The starting design is a nanobody modelled against a cysteine dioxygenase from Alphaproteobacteria. Its CDR2 lies along the target's strand around H79, with CDR1 and CDR3 touching nearby. All structures and binding effects here are computed estimates, not measurements.

Target sequence: MTVTLESLADEIRTALTSDPGPGGKDTVCKIVSKALLDKEFVAAHLKDRADGEHPREVLFEDPDLGFCICGHVYAGSAHGEPHDHGSSWAIYGQATGETEMTDWKIVKQGSDAQPKLVEKERTYTLVPGDAHFYDVGDVHSPSREAPVKLIRIEGANLDEVQRSNIKAA

Starting nanobody: QVQLVESGGGLVQAGGTLKLSCAASGSTSGIRYMAWYRQAPGKQRELVASIDSFIMYSYADSVKGRFTISKDNAENTLYLRMNSLKPEDTAVYYCKAITTIGHTNRDYWGQGTQVTVSS

Predicted structure:
């Protein structure tokens, strides 16, 4: 059975409606991992890009629950600063290549005038087929030395979400 | 609509430093990605460095460790600090921005600023 955006969105909606908590996100991770095995789905929605071209495309936005399915394609190396997703959660689904992910712990809460201060907690690798859930407030940073493609499930369109002010201690 | 205006180019000796600026104005709230590109005579335009709304940085291998991209969100200004400049860095440097509104992306380019590095 070939995965489509519509069938993927339907499965995600069902999982989140059935369990809006972390269990539902765990189920979405399994759904995404299965979709990443569908080479036709990956090829259809995660097309190659030129080095430095804008990596992100919103593929689907759910009109009822507000979650998004997004494609991210990085044609070369890319390195991120520690960040969260503001009031949203996200799931990172690795389709091709590898991402070195670092999780950060908060060591000082911020305020309107001061950033949250964070320190590295652990580093791990996402490989093709992996899907990982980052809840509201989870701080992480990706690092990539070579091209990658990934599917992201976002609780809300992250283009419209304000992220926390965060600084490495 | 977004307007991009580059500044800070000029003539510099090899080993020198320049800081380029790109001021964005107009409908800037939709900007999700900004980058510096360059084009040397007879060559295709190539990426130098980029930054997106997730604070992901990318650098061309030829400038990694020498150039630093940064953005001042309050001033909507993109910067490129160029250290240890080489004659092969000679090019017109262009600022690029991409806006995303709904699911629609739009590209915007500045007019460019010339950087010339003498040996």

Numbering runs sequentially along each chain, without an antibody scheme. In the binder's CDR2, F54 rests against target R56, H72, L158 and R163, while M56 packs around target H79 and P142. Binder I55 and Y57 form backbone hydrogen bonds with target E81 and H79. In CDR1, R32 makes a salt bridge with target D159, and Y33 covers the target loop from G52 to P55. In CDR3, I98 touches target H54 and H103 touches target V58. This design is the first lead, and each step mutates the current lead.

## Step 1: H103K

If the binder is given H103K, it will likely bind about as well as before. The CDR3 histidine packs against target V58, whereas the flexible lysine only grazes V58 and L59. The ring's contact seems to contribute little, and the lead is unchanged.

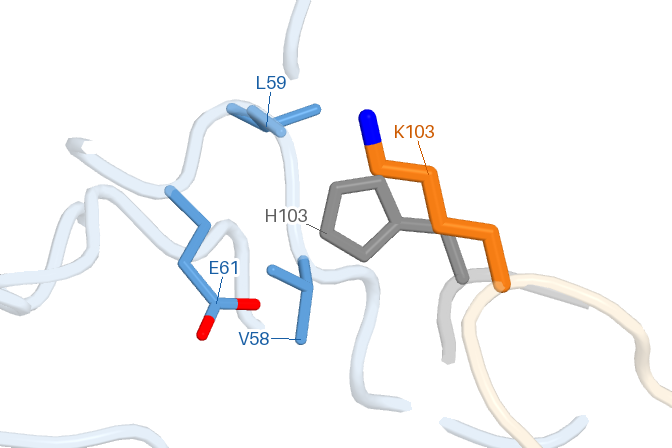
H103K beside target V58, L59 and E61, with the old side chain gray, the new one orange and target residues blue. In every panel, a dashed line is a polar contact in that particular model; the text counts only contacts that most of the models share.

## Step 2: R32Y

Introduce R32Y and what you get is a large decline in predicted binding. Arginine offers target D159 both a salt bridge and a hydrogen bond to its backbone. The tyrosine variant has no reliable pose, so we can only suspect that a rigid aromatic ring fits poorly here. R32 stays.

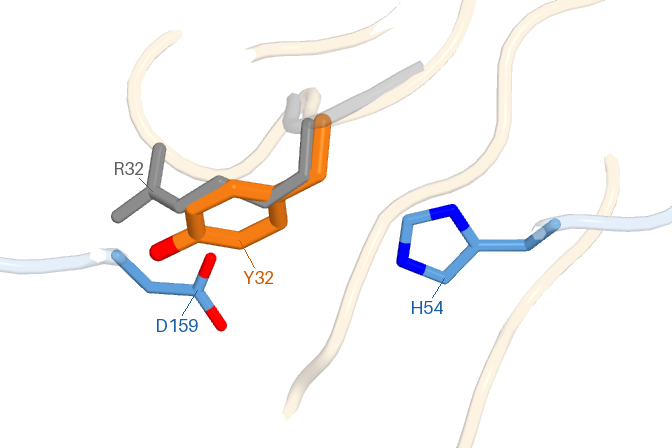
R32Y with target H54 and D159.

## Step 3: S53R

With S53R, the binder is predicted to hold the target about as firmly. This CDR2 serine only skims target D159 and R163. Arginine gains a backbone hydrogen bond to R163 but brings its positive charge near target R56, R152 and R163. Attraction and repulsion may cancel, and the mutation is not kept.

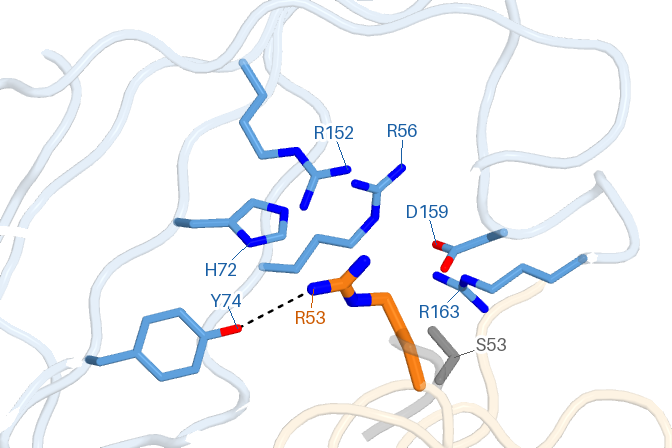
S53R among target R56, R152, D159 and R163.

## Step 4: R32N

The R32N variant is no different from the current lead in predicted binding. Asparagine gives up the salt bridge and instead hydrogen-bonds to target H54 and D159. A neutral polar group apparently serves as well as the charge in this design. The lead stands.

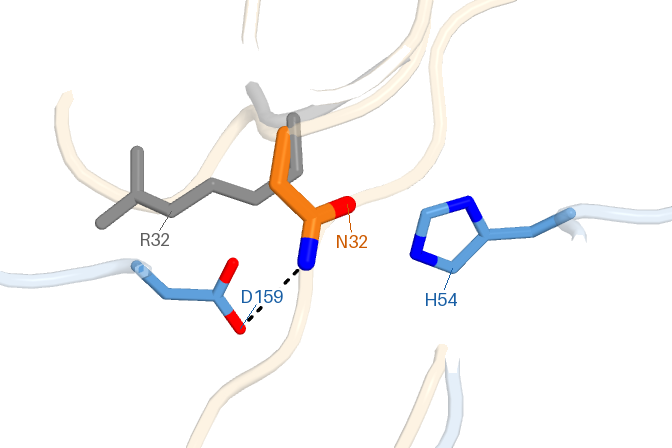
R32N near target H54 and D159.

## Step 5: R32G+S53N

Following R32G+S53N, the target is expected to be bound about as well as by the current lead. Glycine loses the contacts with target D159, and asparagine touches D159 and R163 as lightly as serine does. Binder H103 gains a hydrogen bond to the backbone of target V58. The salt bridge again looks dispensable, though that new bond might compensate. Neither mutation is kept.

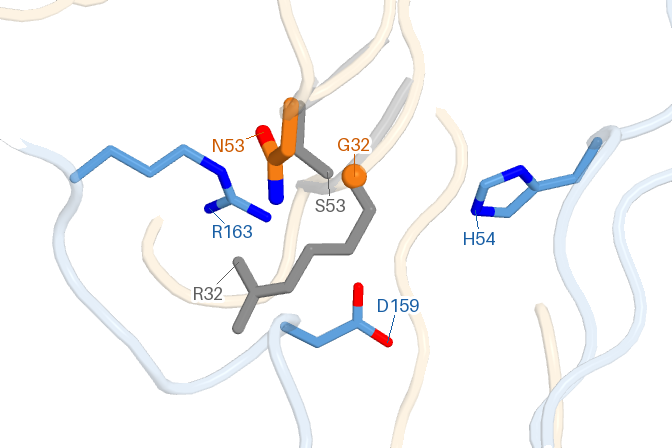
R32G+S53N with target H54, D159 and R163.

## Step 6: R32K+Y57G

The R32K+Y57G variant is one to drop, with far worse predicted binding. No dependable pose emerges. Lysine preserves the charge at 32, while glycine removes the CDR2 ring that packs on target E81 and may loosen the backbone paired with target H79. That makes Y57G the likelier cause, but the pair cannot prove it.

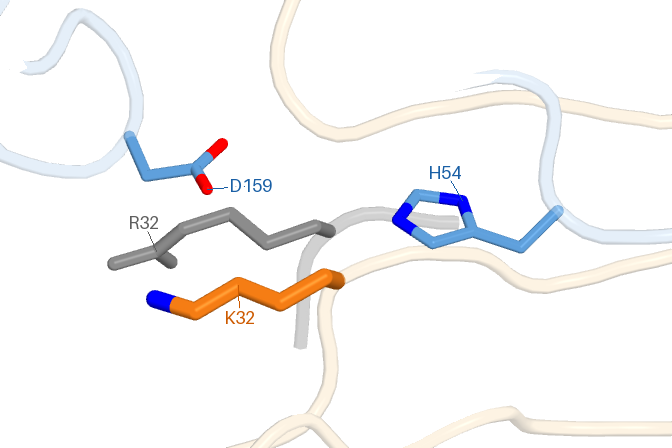
The R32K mutation beside target H54 and D159.

## Step 7: S50H

If the binder is given S50H, its binding will likely stay about the same. Neither residue makes lasting contact with the target from this CDR2 position. Nearby, binder F54 loses packing on target R56, H72 and L158, while binder D52 and I55 pick up target P55 and H83. Contacts seem merely to be redistributed, and S50 stays.

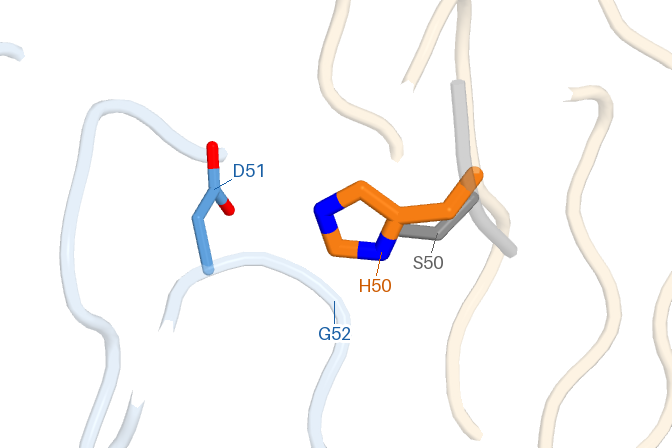
S50H with target D51 and G52.

## Step 8: S53I

Introduce S53I and you get no real shift in predicted binding. Isoleucine turns serine's glancing contact into packing against target R163, while binder Y33 loses its packing on target G52. The extra hydrophobic surface brings no evident benefit, so the lead is unchanged.

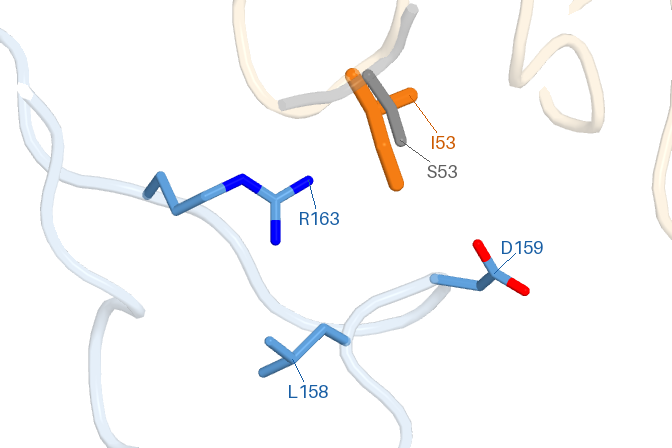
S53I near target L158, D159 and R163.

## Step 9: S53P+F54L

With S53P+F54L, the binder is predicted to hold the target far less firmly. There is no trustworthy pose to inspect. Proline could distort the CDR2 backbone, and leucine removes the ring seated against target R56, H72, L158 and R163. Either or both could be responsible, and both are discarded.

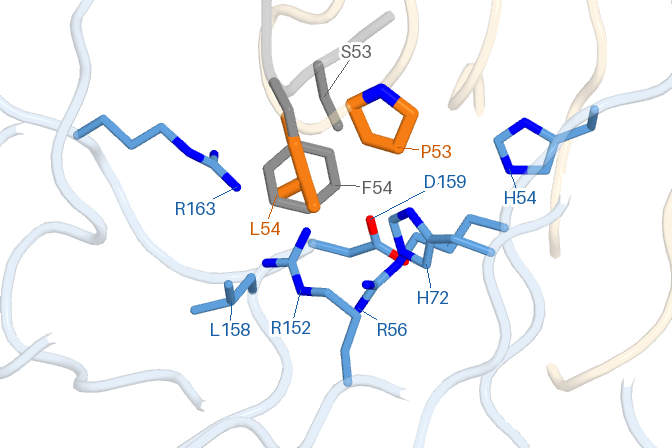
S53P+F54L with target R56, H72, L158 and R163.

## Step 10: R32Q

The R32Q variant is expected to bind much like the current lead. Glutamine keeps the packing on target D159 and the hydrogen bond to its backbone, losing only the salt bridge. As with asparagine, a polar amide seems sufficient but no better, so R32 remains.

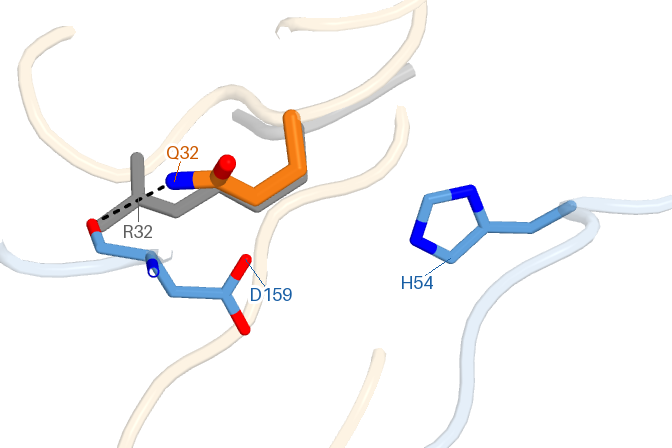
R32Q beside target H54 and D159.

## Step 11: Y33L

Following Y33L, the target is predicted to be bound far better than by the current lead. Tyrosine packs along target G52 to P55 and hydrogen-bonds to the G52 backbone, whereas leucine only brushes that loop. Binder R32, F54 and H103 each lose a contact too.

These losses do not explain the gain. Perhaps a smaller side chain lets the binder settle more comfortably against the loop. Y33L becomes the current lead.

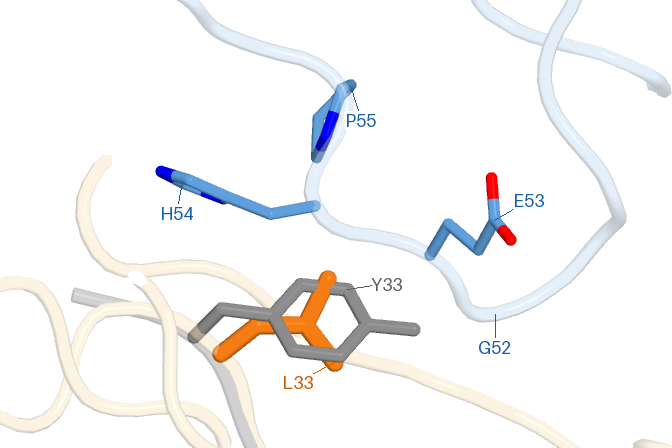
Y33L against target G52, E53, H54 and P55.

## Step 12: R32H+F54D

The R32H+F54D variant is set aside, with worse predicted binding. Histidine still packs on target D159 but loses the salt bridge. Aspartate leaves the phenylalanine's site at target R56, L158 and R163, and only just reaches E81. The salt bridge from binder K64 to target E145 also disappears. Losing the ring is a plausible cause, although the mutations are not separated.

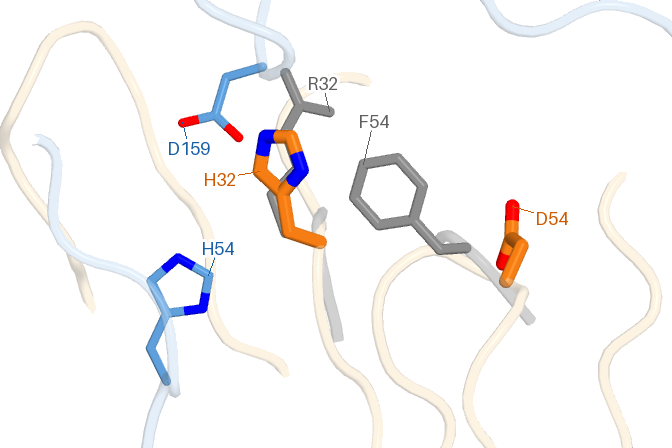
R32H+F54D near target H54 and D159, with the old binder laid onto the new pose.

## Step 13: H103N

If the lead is given H103N, it will likely bind the target better. In this lead, histidine makes only faint contact with target V58. Asparagine packs on target E57 and hydrogen-bonds to the V58 backbone, while binder F54 regains target H72. A short amide seems well suited to reaching this strand's backbone. H103N joins Y33L in the current lead.

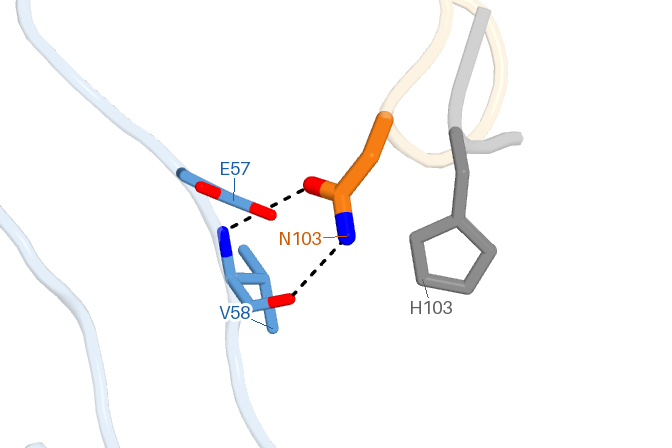
H103N beside target E57 and V58.

## Step 14: R32L

Introduce R32L and the result is a steep decline in predicted binding. Leucine keeps the packing on target H54 but loses D159 altogether. In CDR3, N103 loses its hydrogen bond to target V58 and N105 comes away from target H54. Together with tyrosine, this suggests that bulky, hydrophobic residues suit this polar spot poorly. R32 is retained.

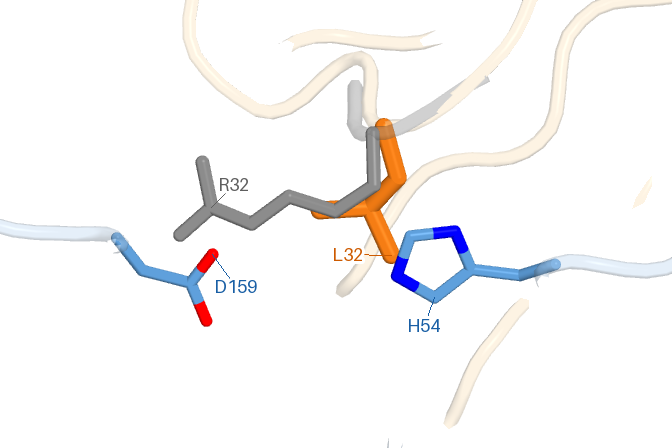
R32L with target H54 and D159.

## Step 15: S53R

With S53R, now on the Y33L+H103N background, the binder is predicted to hold the target less firmly. Serine scarcely reaches target D159, whereas arginine packs on it, forms a salt bridge and hydrogen-bonds to its backbone. These attractive contacts do not explain the decline. The same mutation was neutral in step 3, so its effect appears to depend on the surrounding design. S53 stays.

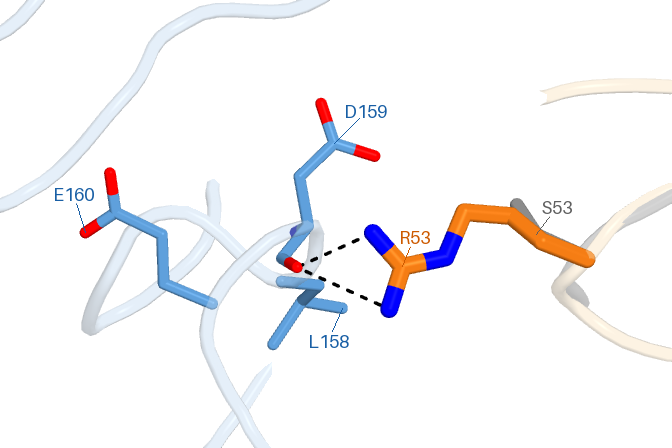
S53R near target L158, D159 and E160.

## Step 16: R32N+F54R

The R32N+F54R variant is predicted to be a much weaker binder than the current lead. Asparagine keeps target H54 but loses D159. Arginine at 54 still packs on target H72, but sits close to the positive charges of target R56, R152 and R163. Repulsion there is a reasonable suspect, though R32N was neutral only in an earlier background and may contribute. Both are dropped.

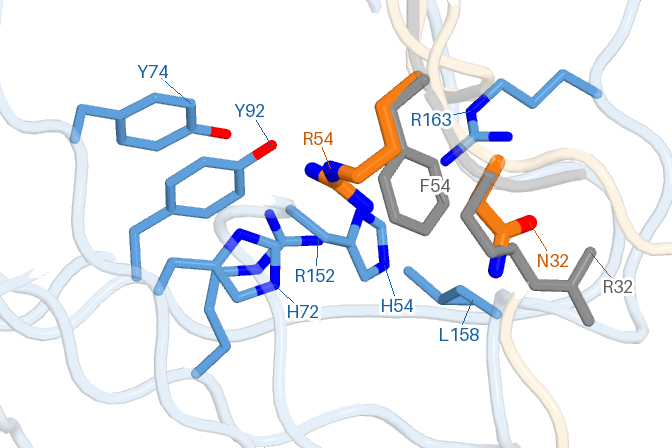
R32N+F54R with target H54, H72, R152 and R163.

## Step 17: F54L

Following F54L, the target is expected to be bound worse than by the current lead. Phenylalanine packs on target R56, H72, L158 and R163, while leucine makes only light contacts in that site. Binder Y37 also loses its hydrogen bond to the backbone of target D51. This single mutation suggests that hydrophobicity alone is not enough, perhaps because a flat ring lies better against arginine and histidine. F54 stays.

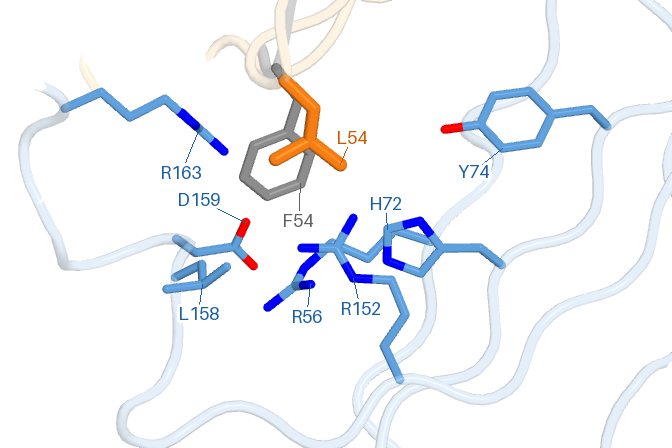
F54L among target R56, H72, L158 and R163.

## Step 18: R32K+I98T

The R32K+I98T variant is a keeper, with better predicted binding. Lysine preserves the packing on target H54 and the salt bridge to D159. In CDR3, threonine only grazes target H54, where isoleucine packs on both E53 and H54. Binder T100 now reaches target H54, F54 adds target D159, and Y59 gains a backbone hydrogen bond to target S77. Less bulk may let neighbouring residues close in, but neither mutation can be credited alone. Both are carried forward.

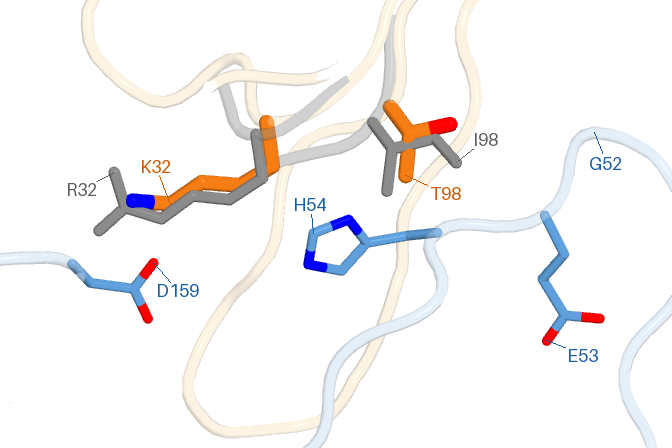
R32K+I98T with target G52, E53, H54 and D159.

## What the target wants

The best design carries R32K+Y33L+I98T+H103N. It has a confidently modelled interface and is predicted to bind far better than the starting design.

Final nanobody: QVQLVESGGGLVQAGGTLKLSCAASGSTSGIKLMAWYRQAPGKQRELVASIDSFIMYSYADSVKGRFTISKDNAENTLYLRMNSLKPEDTAVYYCKATTTIGNTNRDYWGQGTQVTVSS

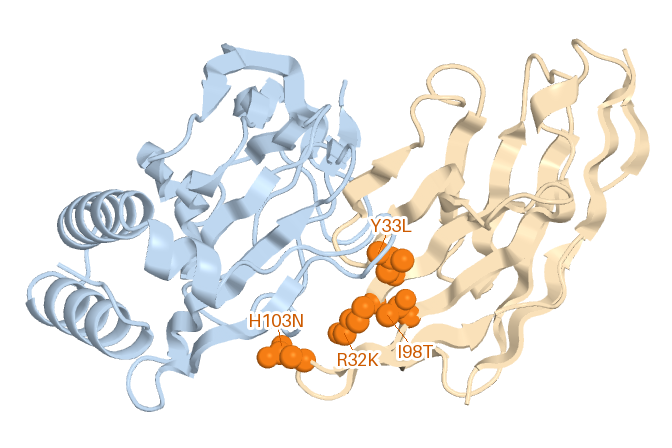
The final complex, with the target pale blue, the binder pale orange and the side chains that differ from the start as orange spheres.

The predictions favor an interface built on the binder's CDR2. Keep the aromatic F54 against target R56, H72, L158 and R163, along with M56 and Y57 on the target strand around H79, although those two were never changed alone. At binder position 33, leucine is strongly preferred to tyrosine, and at 103 asparagine does well by reaching the backbone of target V58. Position 32 is best served by a polar or positive side chain near target D159, with lysine favored in combination with T98.

The predictions discourage tyrosine or leucine at 32 and leucine at 54. They also disfavor a charge at 54, proline at 53 and glycine at 57, though each appeared only in a pair. Nothing tried at 50 or 53 improves on serine, even when it adds contacts.